# Nanobody variants against a bacterial PAS domain-containing protein

The target is a bacterial PAS domain-containing protein, or possibly one domain of it: MPKQSMEQHHEEVVKGIAEQLKPVLEKSPQAIYVYLDDVHKICNKIFADMLGYGSVKEWVEMEAPLSDVIEEDQGNVIAAYENASEKMIASEIGVRVKNVKSGKIIKTRMILAPIAYSGHIFVMHFISRV

The starting binder is a nanobody (VHH): QLQLQESGPGLVKPSETLSLTCTVSGGSVSAYFAVLSWIRQPPGKGLEWIGHIISSVYTNYNPSLKNRVTISVDTSKNQFSLKLSSVTAADTAVYYCARRNLANKEFESRGQGTLVTVSS

Co-folded model of the target and the binder:
């Protein structure tokens, strides 16, 4: 496909998966986030609250979300994401995150589950306290 | 539109350090899961992956080069760099920088390449 046509298709896919997941994010009792591309990400309110953001919008607009993971655990998150997005390998890892409001460290269990949508791979992140 | 441009010396003396910079425009070097890569093509040979850095923190290097390679990010200039130490004539190649996101495998942006010759 021409580069411009591929970019238009990608934008349609990102919008489509965000719309498809919206009811799941709104109704889930578990914290969920998904990165869609360089500039688009989604999460539910439970996730934003867990990390101490004032709103979903506040988290969606921040540019460095990996900084919420303690430095020692960042490599594990990236490796798990790489396995999910490159190899379709689902996993569960322990991840310590920092609440941005209180500064407290939260021990979490994170499930990374790759999904396919319209020829693209997205990684669902399900997060719970432990 | 994301664009990448390599810069640095085209000639490096044996045993010295090859140092290149990639300047990124139209996107951030620190975007979540941005994969910033260096690749080279020696004359008459195929492409060889040198290494990458993911999200400015997680590095992977080609095992045959790993003891000589450092990739780093300068977020204030929206740049990332390659240092390859102790070079020999075997390191003569066209060097490319590249960027993709782990969530967007179909789009990789690559610079036009810069020739680095290792010679006395």
């Amino acid at each position: 496909m021409p580069k411009q046509s591929m970019e238009q298709h990608h934008e349609e896919v990102v919008k489509g998966i965000a719309e498809q997941l919206k009811p799941v994010l709104e109704k889930s009792p578990q914290a969920i986030y998904v990165y869609l591309d360089d500039v688009h990400k989604i999460c539910n309110k439970i996730f934003a609250d867990m990390l101490g953001y004032g709103s979903v919008k506040e988290w969606v607009e921040m540019e460095a979300p990996l900084s919420d993971v303690i430095e020692e655990d960042q490599g594990n998150v990236i490796a798990a994401y790489e396995n999910a997005s490159e190899k379709m390998i689902a996993s569960e890892i322990g991840v310590r995150v920092k609440n941005v409001k209180s500064g407290k460290i939260i021990k979490t269990r994170m499930i990374l589950a790759p999904i396919a949508y319209s020829g693209h791979i997205f990684v669902m992140h399900f997060i719970s306290r432990v | 539109q994301l664009q990448l441009q390599e810069s640095g010396p085209g000639l490096v003396k044996p045993s010295e350090t090859l140092s290149l910079t990639c300047t990124v425009s139209g996107g951030s070097v620190s975007a979540y899961f941005a994969v910033l890569s260096w690749i080279r093509q020696p004359p008459g040979k195929g492409l060889e992956w040198i290494g990458h850095i993911i999200s400015s923190v997680y590095t992977n290097y080609n095992p045959s080069l790993k003891n000589r390679v450092t990739i780093s990010v300068d977020t204030s200039k929206n740049q990332f760099s390659l240092k390859l130490s102790s070079v020999t004539a075997a390191d003569t190649a066209v060097y490319y920088c590249a960027r993709r996101n782990l969530a967007n495998k179909e789009f990789e942006s690559r610079g036009q390449g810069t020739l680095v010759t290792v010679s006395s």

The site spans helices, strands and loops of the target. The nanobody's CDR1 loop lies against target Tyr35, Pro65 and Leu66, and joins CDR2 on the helix carrying Ile78 and Tyr81. CDR3 stretches from that helix to the target's acidic Asp38 and its N-terminal helix around His10. Numbering is sequential along each chain and follows no antibody scheme.

All structures and outcomes here are computed, so they are plausible estimates rather than measurements. Each variant is compared with its parent, the best design up to that point.

1. L102Q with A103Y is predicted to be damaging. In the parent, CDR3's Leu102 rests on target Tyr81 and Glu82, while Ala103 sits lightly beside target Tyr35, Leu36 and Asp37. Glutamine may give up useful hydrophobic contact and tyrosine may be too large, but the variant cannot be placed reliably enough to tell.

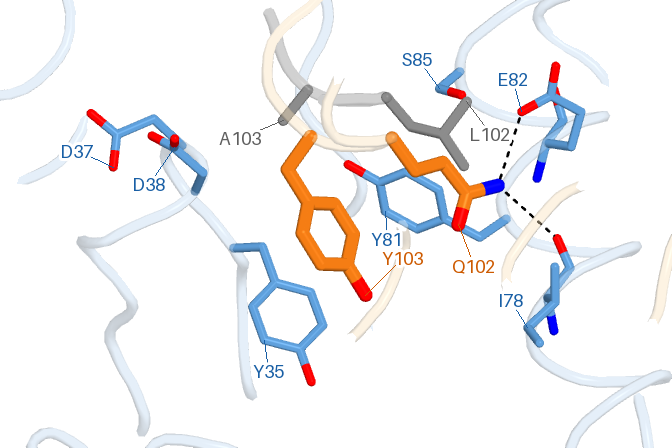
L102Q and A103Y near target Tyr35, Tyr81 and Glu82, with old side chains in gray, new ones in orange and target residues in blue. Throughout, dashed lines are the polar contacts of just the one model drawn; the description keeps to bonds found in a majority of the models.

2. A31L in CDR1 and S55T in CDR2 are together predicted to be damaging. Ala31 only grazes target Asp38, as Ser55 does Leu66 and Ile78. Such faint contacts do not explain the result, and the variant's position on the target is uncertain.

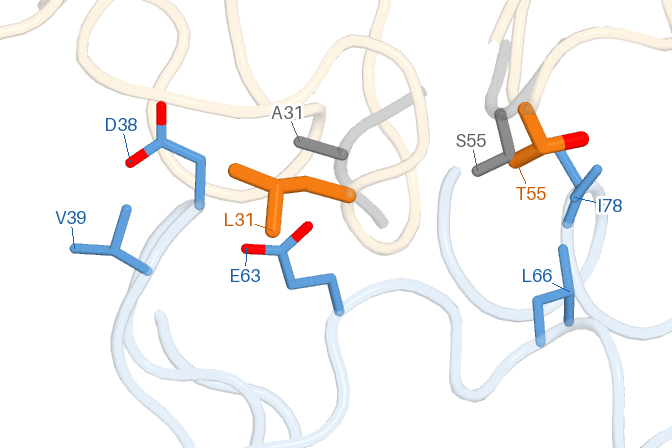
A31L and S55T beside target Asp38, Leu66 and Ile78.

3. The combination of F33N, L102K and N104S is predicted to be severely damaging. The parent's Phe33 meets target Tyr35, Ile78 and Tyr81, its Leu102 also covers Tyr81, and its Asn104 touches His10. No dependable complex emerges. Making two hydrophobic side chains polar at once could be costly, though no single replacement can be blamed.

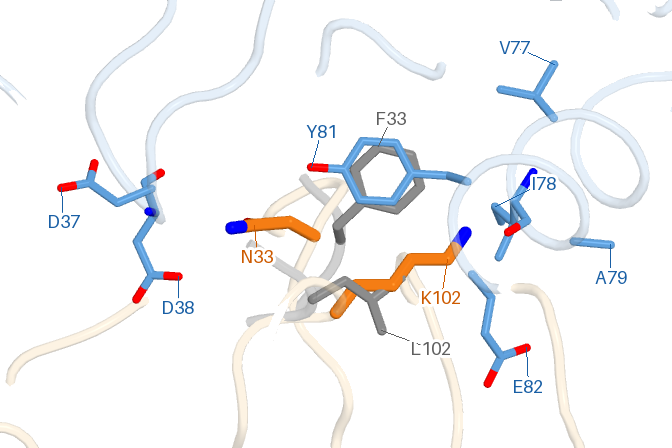
F33N and L102K overlaid on the parent's pose, near target Ile78, Tyr81 and Glu82.

4. For I54F with R100S, the predicted effect is damaging. CDR2's Ile54 leans on target Ile78, and CDR3's Arg100 forms a salt bridge with target Glu86. Serine cannot keep that charge pair, and phenylalanine may fit poorly against the helix, but the new contacts are unresolved.

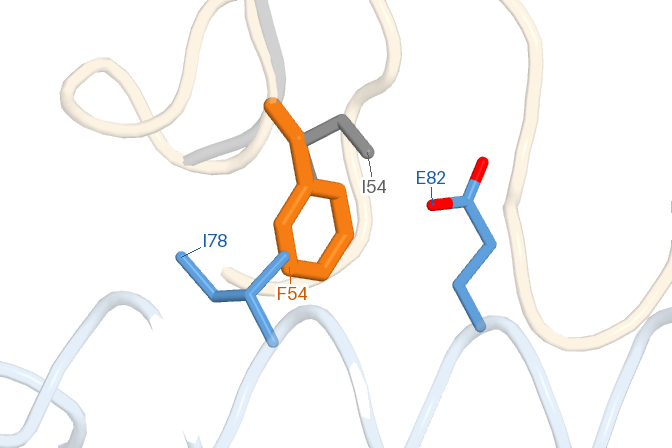
I54F overlaid on the parent's pose, beside target Ile78 and Glu82.

5. S30H plus L102Y is predicted to be damaging. Ser30 hardly reaches target Glu63, whereas Leu102 sits directly on Tyr81 and Glu82. That makes the bulky ring at 102 the likelier cause, although there is no trustworthy model of this complex to check.

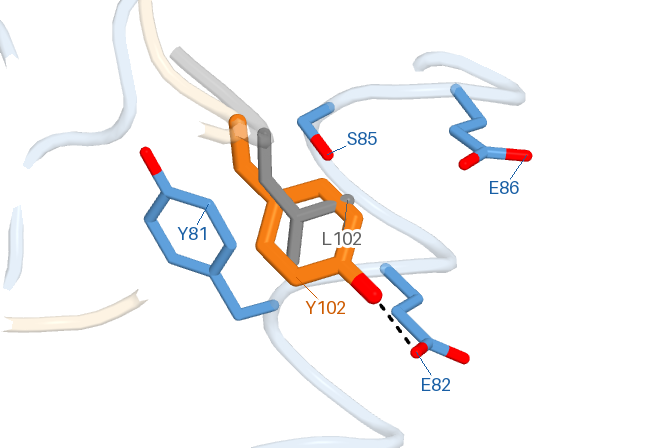
L102Y among target Tyr81, Glu82, Ser85 and Glu86.

6. S30N with N104F is predicted to be advantageous. Where Asn104 met only target His10, Phe104 also reaches Val13, Val14, His120 and Phe122, a hydrophobic and aromatic patch well suited to a phenyl ring. Binder Val57 also gains contact with target Ile78. Asn30 has no stable partner, so the ring probably contributes more. Both replacements carry forward into the new parent.

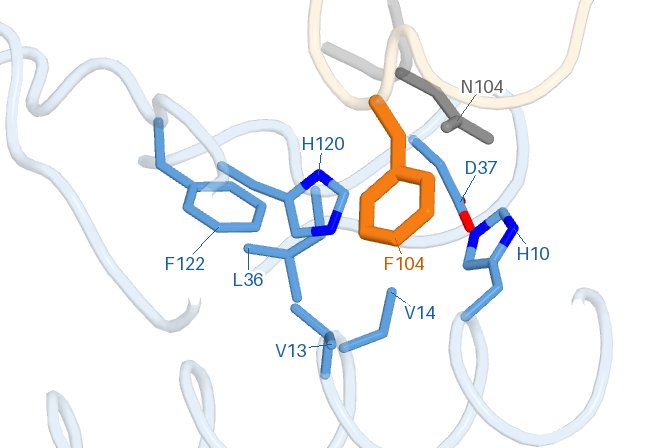
N104F with target His10, Val13, Val14, His120 and Phe122.

7. Together, A31Y, Y32F and A103F are predicted to be severely damaging. The parent's Ala31 contacts target Asp38, Tyr32 lies on Tyr35 and Pro65, and Ala103 brushes Leu36, Ile121 and their neighbours. Two methyl groups become rings and a hydroxyl disappears. Crowding is plausible, but the variant's binding geometry is unclear.

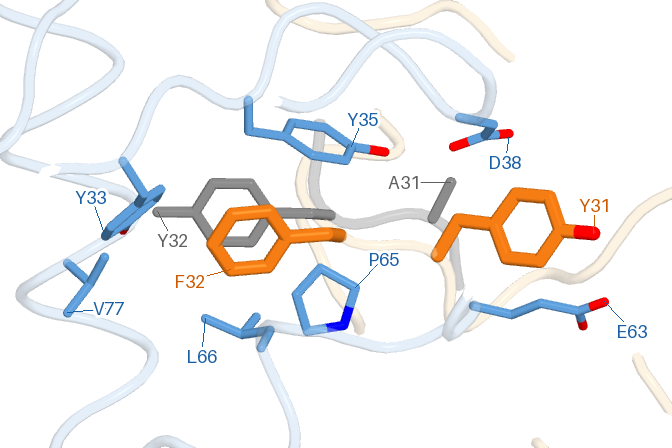
A31Y and Y32F near target Tyr35, Asp38 and Pro65.

8. F104G with K105Q is predicted to be tolerated, with essentially no change, and the parent stays. Gly104 merely skims the patch that the ring covered. Gln105 loses the lysine's salt bridge to target Glu86 and its hydrogen bond to the Ser85 backbone. The contacts do not explain why these losses cost so little, but Phe104 appears dispensable in this pairing.

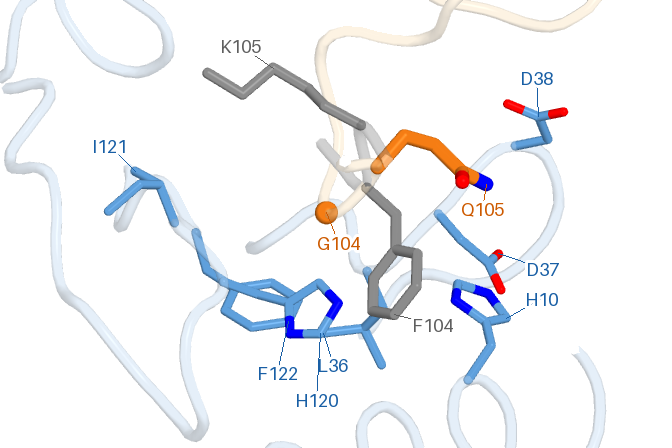
F104G and K105Q near target His10, Asp37, His120 and Phe122.

9. Pairing V57L with A103M is predicted to be highly damaging. Val57 sits against target Ile78, and Ala103 is lightly hemmed in by target residues including Leu36, Tyr81 and Phe122. The new side chains cannot be located with confidence. Tyrosine, phenylalanine and methionine at 103 all accompany losses, suggesting limited room, although none is tested alone.

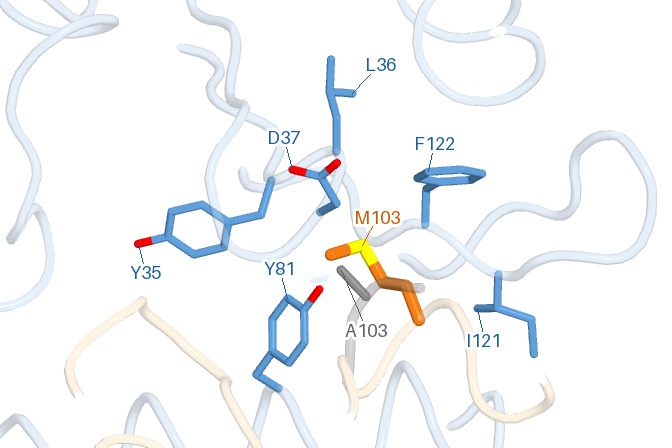
A103M among target Tyr35, Leu36, Tyr81 and Phe122.

10. Y32W, L102Y and E106N are jointly predicted to be severely damaging. In the parent, Tyr32 meets target Tyr35 and Pro65, Leu102 lies along Tyr81, Glu82 and Glu86, and Glu106 touches His120. The larger side chains at 32 and 102 may not fit, but the prediction settles on no reliable arrangement.

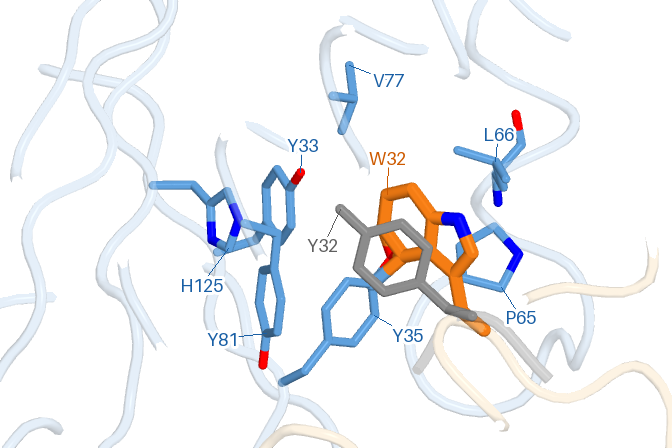
Y32W near target Tyr33, Tyr35, Pro65 and Leu66.

11. With A31T, R99K and R100K, the predicted effect is advantageous. Thr31 keeps the alanine's contact with target Asp38, while the lysines lose the arginines' salt bridges to Asp38 and Glu86. Binder Ala103 gains contact with target Asp37, and Val57 leaves Ile78. These changes offer no obvious reason for the gain, though binder Tyr32 now also hydrogen-bonds to target Asp38, Val39 and Lys41. This variant becomes the parent.

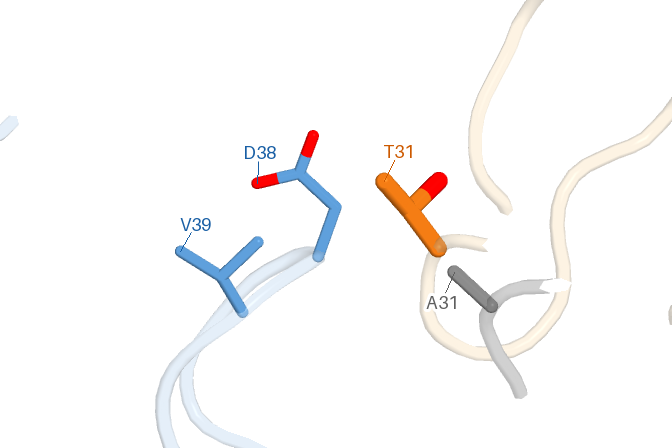
A31T beside target Asp38 and Val39.

12. Y32L with S55Y is predicted to be strongly damaging. Leu32 keeps only the contact with target Tyr35, losing all the tyrosine's hydrogen bonds. Position 55 trades target Ile78 for Ala64 and Leu66, with hydrogen bonds to the Ala64 and Ser67 backbone. In CDR3, Lys99 gains a salt bridge to target Asp38, but Asn101 and Ala103 lose packing. The additions apparently cannot offset the losses.

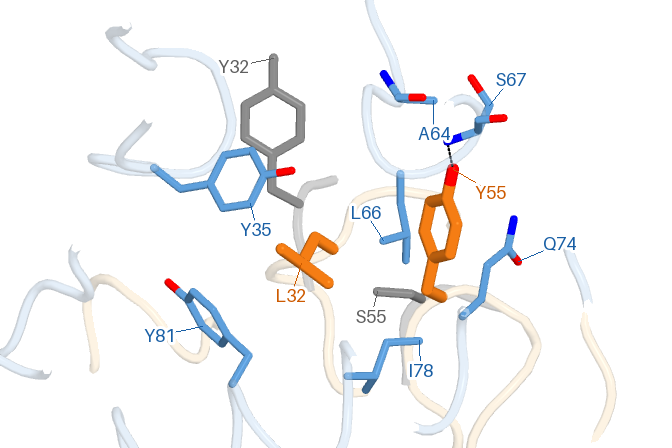
Y32L and S55Y with target Tyr35, Ala64, Leu66 and Ser67.

13. Y32E and H52Y are predicted to be tolerated, roughly level with the parent, and neither is kept. Glu32 gives up the tyrosine's hydrogen bonds but stays on target Tyr35 and Pro65 and bonds to the Leu66 backbone. Tyr52 hydrogen-bonds to target Glu82, which the histidine scarcely reached. New polar links to target Glu63 and Asp38 may help balance contacts lost at Gly75 and Glu86.

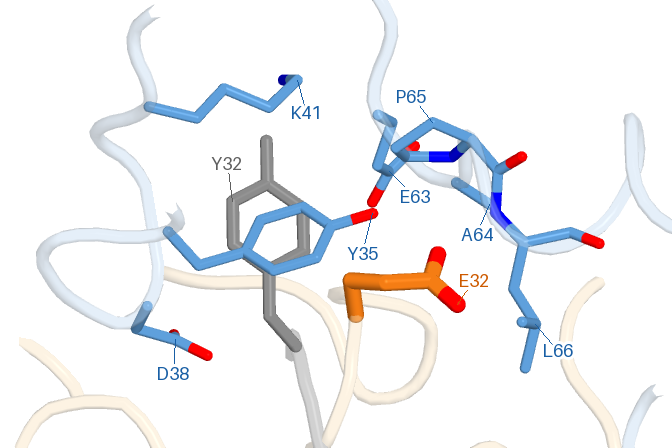
Y32E near target Tyr35, Pro65 and Leu66.

14. F33G with K100R is predicted to be strongly advantageous. Arg100 restores the salt bridge to target Glu86, and Gly33 vacates the phenylalanine's place on Tyr35, Ile78 and Tyr81. Binder Tyr32 leaves target Asp38 and Val39, now lying against Leu66, Val77, Ile78 and Tyr81 and hydrogen-bonding to target Tyr33 and His125. Removing one ring seems to let its neighbour settle in, although the two replacements are not separated. Both pass into the new parent.

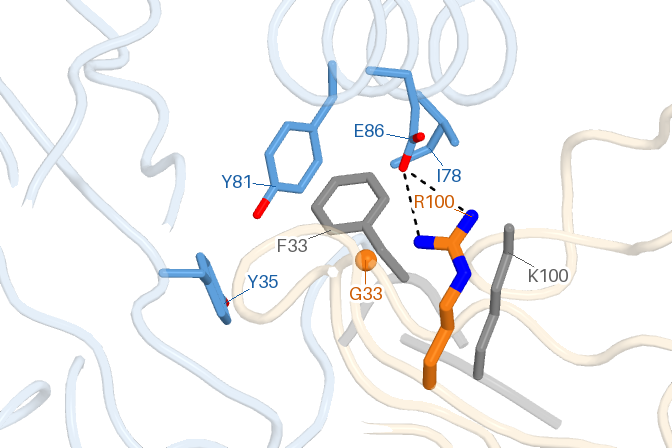
F33G and K100R with target Tyr35, Ile78, Tyr81 and Glu86.

15. Y32F plus K105P is predicted to be severely damaging. Phe32 still touches target Tyr35, Leu66, Val77 and Tyr81, but has no hydroxyl to bond with Tyr33 and His125. Lys105 only brushed target Ile121, and Pro105 makes no lasting contact. Proline may nevertheless distort CDR3, since binder Leu102 loses its backbone hydrogen bond to target Ser85. Binder Asn60 also loses its bond to target Glu82. Either replacement could be responsible.

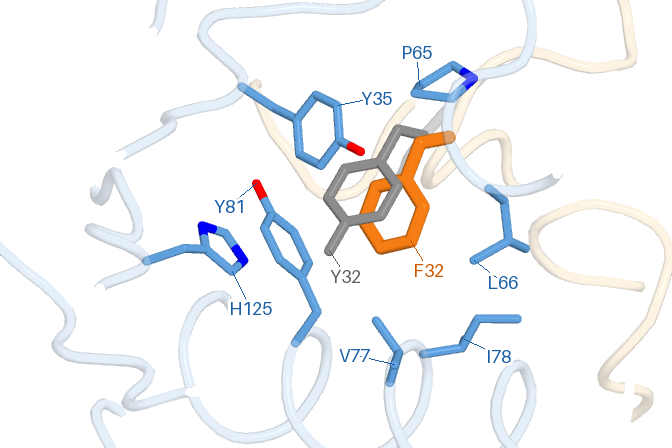
Y32F among target Tyr35, Leu66, Tyr81 and His125.

16. For Y32I with Y58N, the predicted effect is highly damaging. Ile32 retains only target Tyr35 and Leu66 and makes no hydrogen bonds to the target. Asn58 largely loses the cover that Tyr58 gave target Ile78 and Ala79, and binder Val57 parts from Leu66. Both smaller side chains probably leave hydrophobic surface poorly covered.

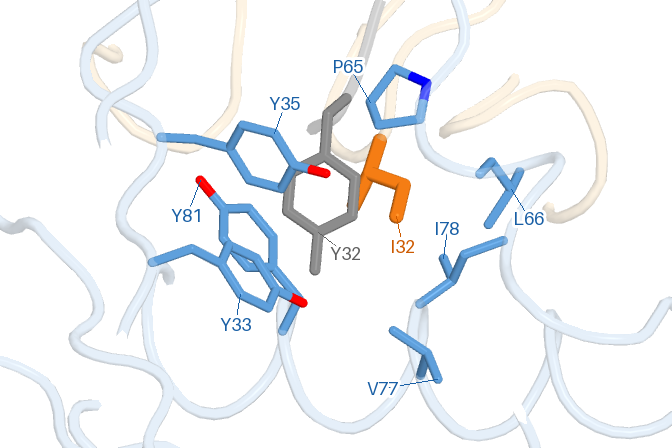
Y32I near target Tyr33, Tyr35, Leu66 and Ile78.

The best design overall is variant 14, which carries S30N, A31T, F33G, R99K and N104F, with position 100 back to arginine. It is predicted to be far better than the start, and its interface is modelled with confidence.

Its sequence is: QLQLQESGPGLVKPSETLSLTCTVSGGSVNTYGAVLSWIRQPPGKGLEWIGHIISSVYTNYNPSLKNRVTISVDTSKNQFSLKLSSVTAADTAVYYCAKRNLAFKEFESRGQGTLVTVSS

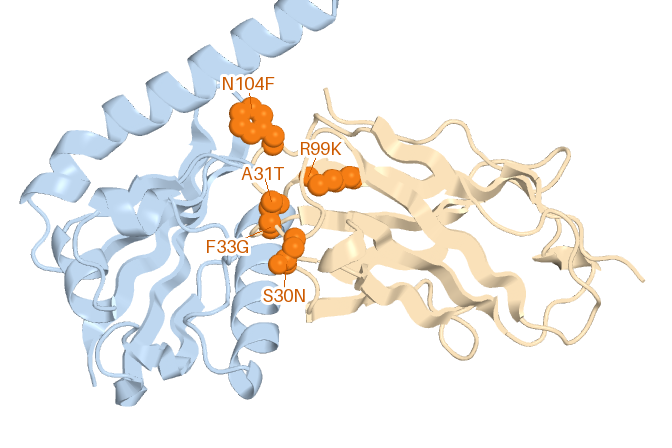
The final complex, with the target in pale blue, the binder in pale orange and side chains that differ from the start as orange spheres.

Against this target, the predictions favor tyrosine at binder position 32 with glycine beside it at 33. The ring can then sit among target Tyr35, Leu66, Val77 and Tyr81 while hydrogen-bonding to Tyr33 and His125. Variants with Phe, Trp, Leu or Ile at 32 are all predicted to be damaging, always alongside other replacements. Glutamate, which finds its own hydrogen bond, is tolerated in a binder with Phe33 and Tyr52.

In CDR2, the favored design covers target Ile78 with the hydrophobic surfaces of Ile54, Val57 and Tyr58, and offers target Glu82 hydrogen bonds from His52 and Asn60. Binder Thr31, Lys99 and Asn101 engage target Asp38, and Arg100 pairs with Glu86, although salt bridges alone do not track the outcomes. Phe104 suits the target patch around Val13 and Phe122 without appearing essential. Finally, the predictions favor keeping leucine at 102 and a small alanine at 103. Polar or aromatic residues at 102 and bulky ones at 103 look best avoided, with the caution that each appears only in combination.